# A nanobody against 8-oxo-dGTP diphosphatase

The target is 8-oxo-dGTP diphosphatase from Spirochaetota: MRSMRVVAAVIIKDGRIFAAQRNAFGPLAGKWEFPGGKIKEGESPVCALKREIREELGIEIEVHSPFLTVDHSYPTFDITLESYRCSLTEGTITLNEHLSCGWFSLEELERLDWAAADLPIVSHLGRELG

The starting nanobody, numbered sequentially along its chain: QVQLVESGGGSVQAGGSLRLSCAASGSISSFGLLAWFRQAPGKGREGVAVIITGASVTDAVKGRFTISQDNAKNTLYLQMNSLKPEDTAMYYCAAGTRRPYPGIGDPYPPWRYWGQGTQVTVSS

Computed backbone of the complex, before any changes:
């Protein structure tokens, strides 16, 4: 069974954290996530993250450092979710794939209906910023 | 205040076609999100097709279903071709806005408005 390698961006601006709501399809439909996507074969995690954020949100980011890596098992697949600290450098957010998005305080972030793999990242943010 | 009313459901043999319509009481072009969901007996409600920036459909119906809208008629459509027994379900029209949620003062999910549903039954 293969585990998917997925990158995710933890984007913080003015003390608020960016999150986006997944599209309406599949077992994770409508769940909230830190935006990102799959790493392609031969692609570095940083390049994958910049590409995915550009494709999904229409913005440019600077990728600073690893934040947290989460290994998670869903009923039909496994993922390794590699999250990175990022900042927004250019552009205005356009929702090309996500249903919704926002900039959240920690309290607001905790109220979102998160995809299970993203929950440890939310908890880690609470310890780091709280 | 916005009402969505589905029509066009019914019974059809496998391989057949149906076109579902969803009439809105207000301007459909004011919504950033338009979708069809379905719910088969004993199952949860699932997304079938959505219009965000562009139109897309779930993998199970790719090549068979097409979502579209007619802003002049305030109507959302679902064209369903090559129907299979597993497409049997109550089909719901949904609409919403792309407001950030929560944290910008809107605690509601993006799908604010729902129709009452139209039944599609596909016999083998």
């Amino acid at each position: 069974m293969r585990s998917m390698r997925v990158v995710a961006a933890v984007i913080i601006k003015d003390g608020r954290i960016f999150a986006a709501q997944r599209n309406a399809f599949g077992p994770l439909a409508g769940k909230w996530e830190f935006p990102g996507g799959k790493i392609k074969e031969g692609e570095s995690p940083v390049c994958a993250l910049k590409r995915e954020i550009r494709e999904e949100l229409g913005i440019e980011i600077e990728v600073h450092s690893p934040f947290l890596t989460v290994d998670h098992s869903y009923p039909t697949f496994d993922i390794t979710l590699e999250s990175y600290r990022c900042s927004l450098t250019e552009g205005t957010i356009t929702l090309n794939e996500h249903l919704s998005c926002g900039w959240f305080s920690l309290e607001e972030l905790e109220r979102l209906d998160w995809a299970a793999a993203d929950l440890p990242i939310v908890s880690h943010l609470g310890r780091e910023l709280g | 205040q916005v009402q969505l009313v589905e029509s066009g459901g019914g019974s059809v043999q496998a391989g057949g076609s149906l076109r579902l319509s969803c009439a809105a009481s207000g301007s459909i072009s004011s919504f950033g999100l338009l979708a069809w969901f379905r719910q088969a007996p004993g199952k949860g409600r699932e997304g079938v097709a959505v219009i965000i920036t562009g139109a897309s459909v779930t993998d199970a119906v790719k090549g068979r279903f097409t979502i579209s809208q007619d802003n002049a008629k305030n109507t959302l459509y679902l064209q369903m071709n090559s129907l299979k027994p597993e497409d049997t379900a109550m089909y719901y029209c949904a609409a919403g806005t792309r407001r950030p949620y929560p944290g910008i003062g809107d605690p509601y999910p993006p799908w604010r408005y729902w129709g009452q549903g139209t039944q599609v039954t596909v016999s083998s």

All structures here, and every verdict on whether a swap strengthens, weakens or preserves binding, are computed rather than measured.

## CDR2 and CDR3 at the target surface

In the presence of T53N and V57Y, predicted binding appears about unchanged. Binder T53 hydrogen-bonds to the backbone of target L95, while N53 bonds to target N96, perhaps an even trade. Position 57 only grazes target F25 either way. Although binder F37 and S56 gain packing against target A24 and F25, the starting design remains the parent, the best so far.

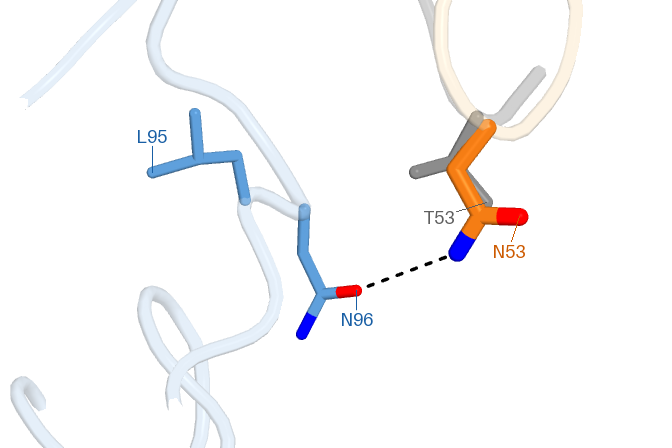
T53N beside target L95 and N96, with the old side chain gray, the new one orange and the target blue. Only one of the repeated predictions is pictured each time, with dashes for its possible hydrogen bonds; only those that persist from model to model count as bonds in the text.

The V57Y/P107L variant is expected to bind less strongly and is dropped. Binder V57 skims target F25 and P107 has no stable partner. The variant cannot be placed reliably on the target, so the contacts leave the decline unexplained.

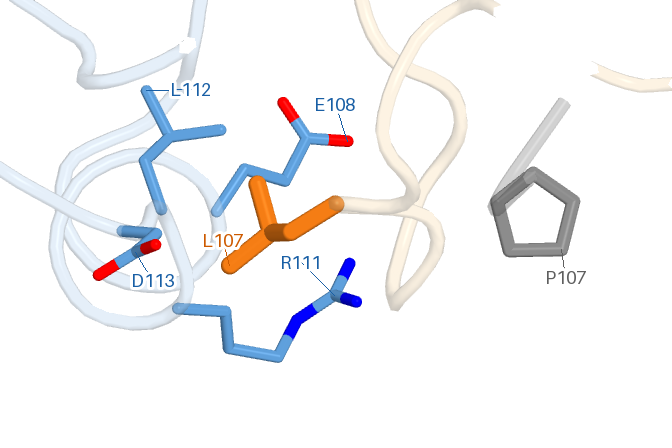
P107L laid onto the parent's pose, near target E108, R111, L112 and D113.

Together, P102Y and W111F boost predicted affinity, giving a new parent. Binder position 102 trades target F104 and L112 for W103, a plausible aromatic partner, while the smaller F111 still covers target L99. Binder I52 moves from target L99 to E97, F37 meets target A24, and T53 bonds to target N96, though R99 loses its backbone bond to target S100. Neither swap can be credited alone.

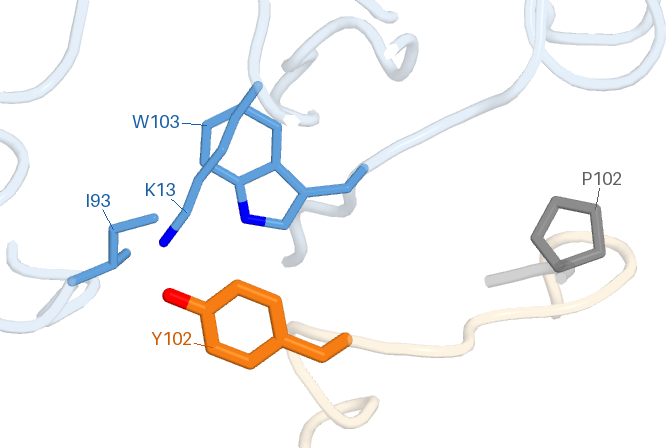
P102Y with target K13, I93 and W103, the old binder laid onto the new pose.

In the next step, Y101F and F111V render the modelled binder far less sticky, and both are discarded. Binder Y101 brushes target residues 101–103, and F111 rests on target L99. No dependable pose emerges; valine may be too short to reach that leucine, or the lost hydroxyl may matter.

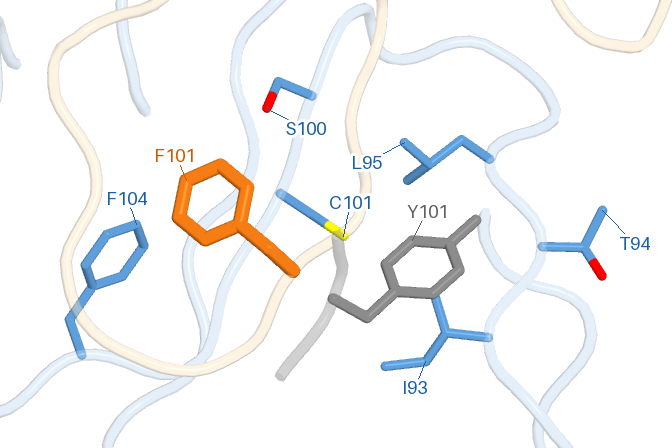
Y101F near target L95, S100, C101 and F104.

With T53N alone, predicted binding appears sharply diminished, so threonine stays. It now hydrogen-bonds to both the target's L95 backbone and N96, whereas the variant finds no convincing pose. Asparagine was tolerated earlier alongside V57Y, which suggests that its cost depends on the surrounding sequence.

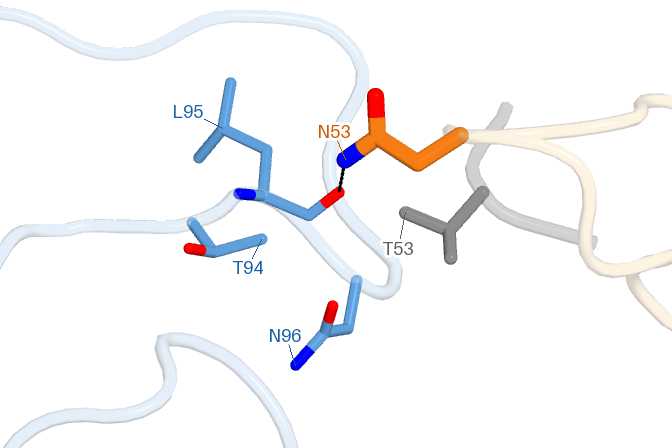
T53N beside target T94, L95 and N96.

## Around target F25, W103 and R111

The T58N/G105V variant probably binds less strongly, by prediction, and is set aside. Binder T58 lies against target F25, while G105 skirts target F104 and E108. An amide may suit the ring poorly, or valine may strain the loop, but there is no trustworthy pose to tell.

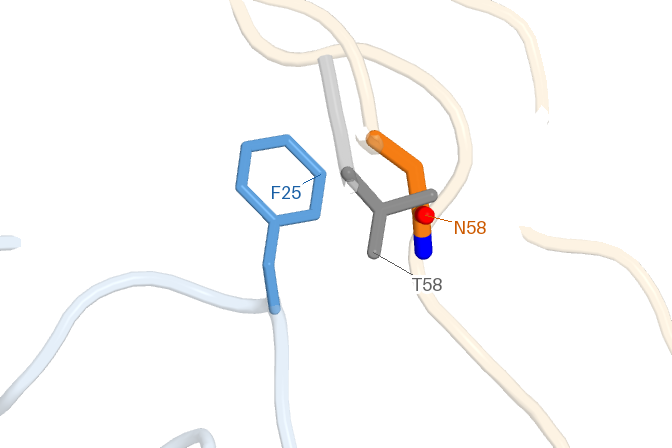
T58N beside target F25.

The G103S and I104P swaps compromise computed affinity and are not kept. Binder position 103 stays without a regular partner, and P104 presses on target R111, where isoleucine only brushed target G102, F104 and E108. The pose shifts, however, parting binder T53 from target N96 and binder Y102 from target W103. Those losses may outweigh the new contact.

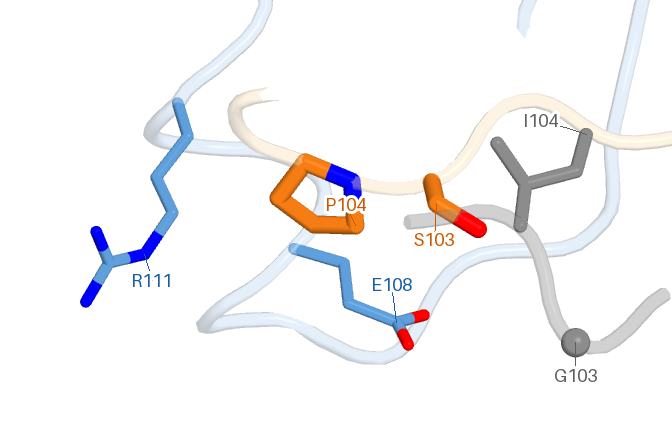
I104P and G103S near target E108 and R111, the old binder laid onto the new pose.

In the following step, I52W and S56V are predicted to make the binder much less sticky, and the parent stands. Binder I52 leans on target E97, and S56 lightly touches target N23 and F25. Both replacements are larger, so crowding might explain why no clear pose forms.

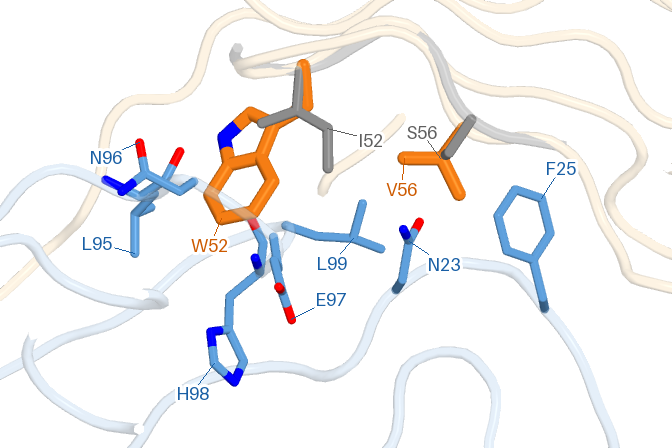
I52W and S56V laid onto the parent's pose, among target N23, F25 and residues 95–99.

In the presence of S56F, modelled binding appears greatly diminished, and serine is retained. Its light touch on target N23 and F25 again gives way to an uncertain pose. This single swap suggests that binder position 56 needs something small or polar, consistent with the valine result.

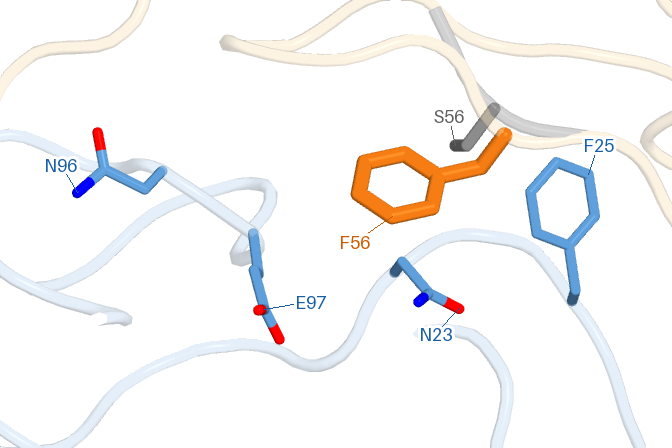
S56F near target N23, F25, N96 and E97.

The Y102E variant is expected to bind less strongly and is rejected. Binder Y102 packs against target W103, but glutamate makes no lasting contact. A flexible, charged side chain presumably cannot replace the ring's broad surface.

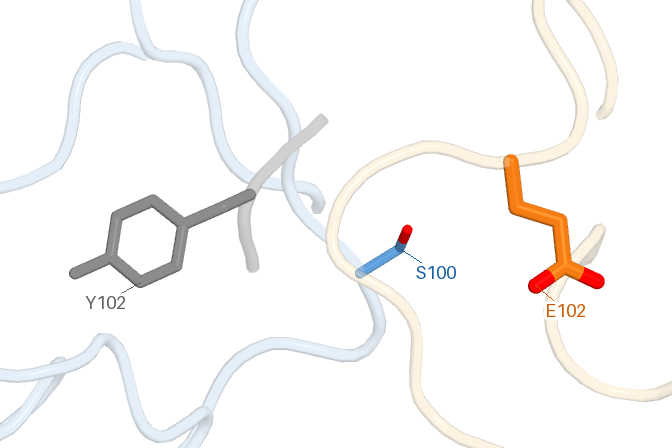
Y102E near target S100, the old binder laid onto the new pose.

Combined, T58S and D106Y raise predicted affinity, and both enter the parent. Binder S58 keeps the contact with target F25. Y106 exchanges a salt bridge with target R111 for packing against it, and binder P107 gains target F104. Aromatic rings pair well with arginine, and exposed salt bridges often contribute little, although the two swaps' effects are not separated.

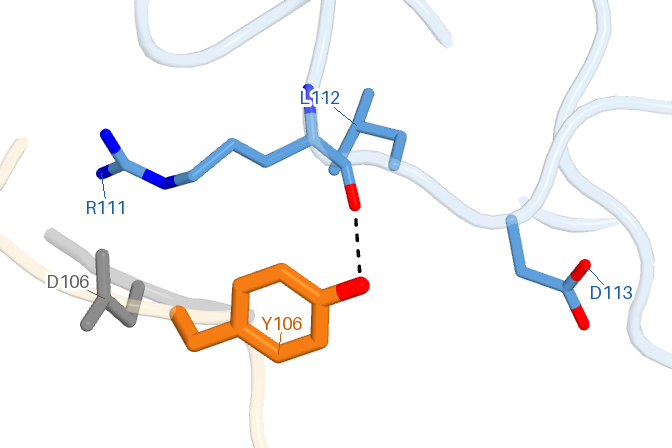
D106Y beside target R111, L112 and D113.

## CDR3 along the target's strand and helix

In this step, R98V and Y106E leave the modelled binder far less sticky, and neither is kept. Binder V98 still touches target L95 but lacks arginine's hydrogen bond to its backbone. E106 loses steady contact with target R111 despite their opposite charges. Either loss could contribute.

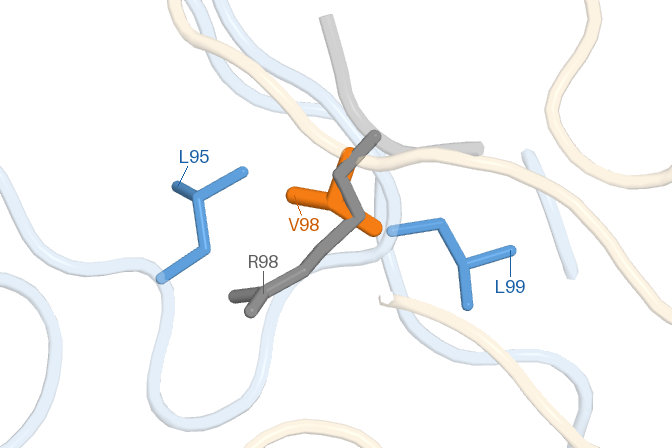
R98V beside target L95 and L99.

With V57G and Y101F, predicted binding appears severely diminished, and the parent holds. Binder V57 merely grazes target F25, but Y101 now pairs its backbone with target C101 and W103 and rests against target F104. The variant has no reliable pose. Phenylalanine could in principle keep those contacts, so they do not explain the result.

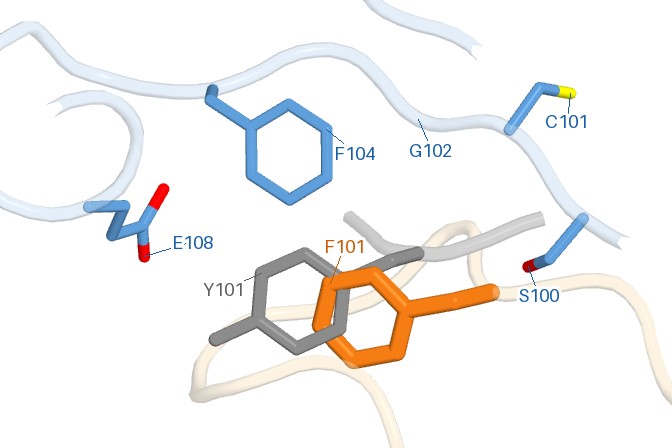
Y101F near target S100, C101, G102, F104 and E108.

The I52F/P110W variant is predicted to bind far less strongly and is abandoned. Binder I52 fits against target L95 and E97, and P110 against target Q21 and L99. Large rings may overfill these sites, though the variant's placement is too uncertain to show it.

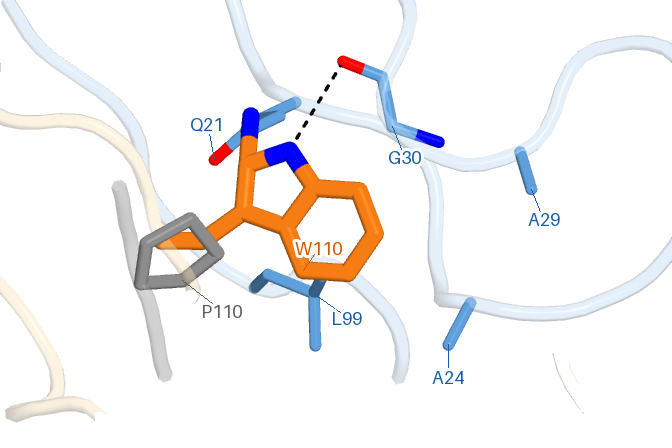
P110W among target Q21, A24, A29, G30 and L99.

The S58A and Y106D swaps heavily compromise computed affinity and are discarded. Binder A58 still meets target F25, while D106 only brushes target R111, without recovering its earlier salt bridge. Loss of the ring's packing is a plausible cause, though serine's hydroxyl may also count.

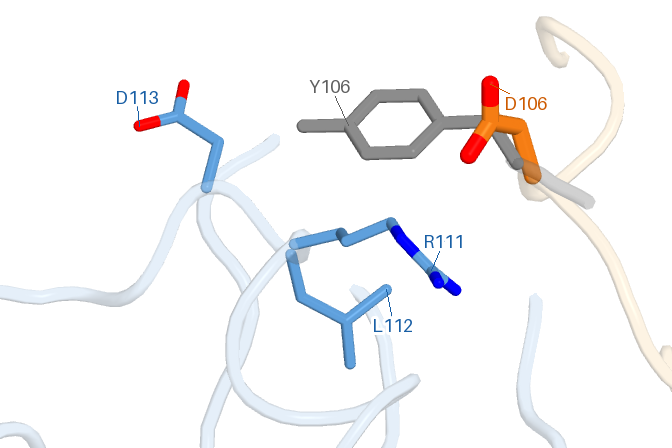
Y106D beside target R111, L112 and D113.

In the next step, R98K and R99Q are predicted to render the binder stickier, and both are carried forward. Binder K98 preserves the packing and backbone hydrogen bond at target L95. Q99 gives up faint contacts with target S100 and C101, while binder S56 settles against target F25. That added packing may help, but the contacts at the swapped sites do not explain the gain.

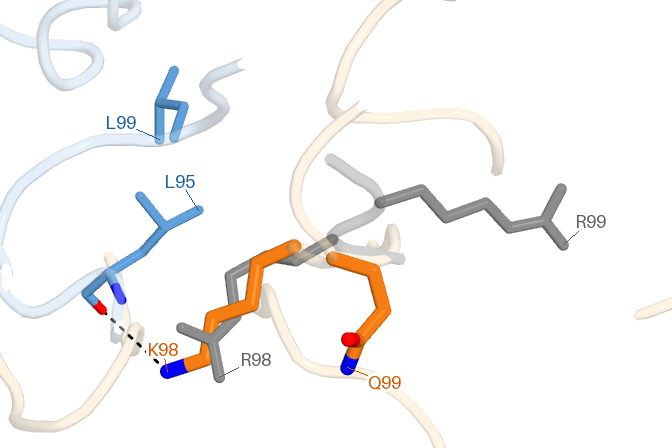
R98K and R99Q near target L95 and L99.

The P100V swap boosts predicted affinity and is kept. Both residues pack against target C101, but binder Q99 now forms a backbone-to-backbone hydrogen bond with that cysteine, while binder G105 loses its backbone bond to target E108. Removing proline's constraint may let the loop align better with the target strand.

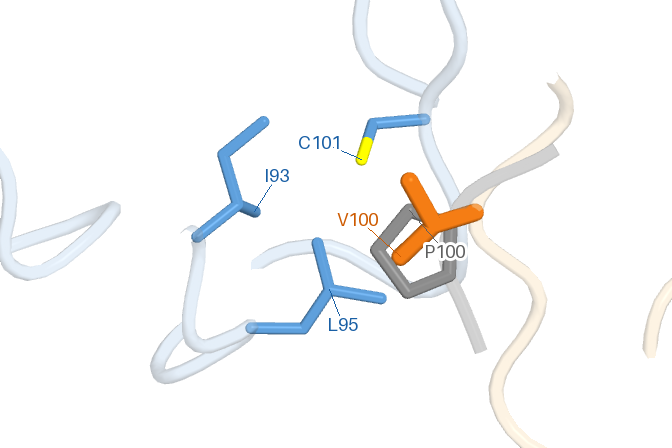
P100V beside target I93, L95 and C101.

## The interface as a whole

The best design carries T58S, R98K, R99Q, P100V, P102Y, D106Y and W111F, and is predicted to bind far better than the start: QVQLVESGGGSVQAGGSLRLSCAASGSISSFGLLAWFRQAPGKGREGVAVIITGASVSDAVKGRFTISQDNAKNTLYLQMNSLKPEDTAMYYCAAGTKQVYYGIGYPYPPFRYWGQGTQVTVSS

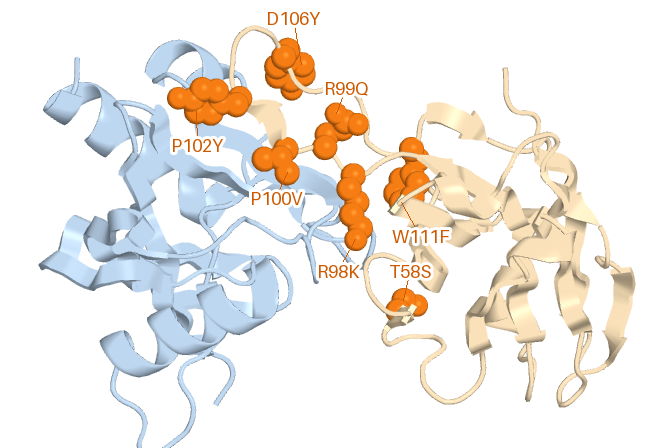
The final complex, with the target pale blue, the binder pale orange and side chains that differ from the start as orange spheres.

The predictions favor a CDR3 whose backbone, at binder positions 99 and 101, pairs with the target strand at C101 and W103, with valine preferred to proline at 100. They favor binder Y102 against target R16 and W103, and Y106 against target R111. Binder L33, P110 and F111 supply nonpolar surface for target L99, and P107 does so for target W32, F104 and L112. Binder position 98 suits a long hydrogen-bond donor that reaches the backbone of target L95.

In CDR2, they favor I52 and T53 against target residues 95–97, and small serines at 56 and 58 that join V50 around target F25. Framework F37 and G47 hold target A24.

Single swaps argue against phenylalanine at binder position 56, glutamate at 102 and, once threonine bonds to both its partners, asparagine at 53. Paired swaps caution, less directly, against large rings at 52 and 110, acids at 106, valine at 98 or 111, and removing the hydroxyl of Y101.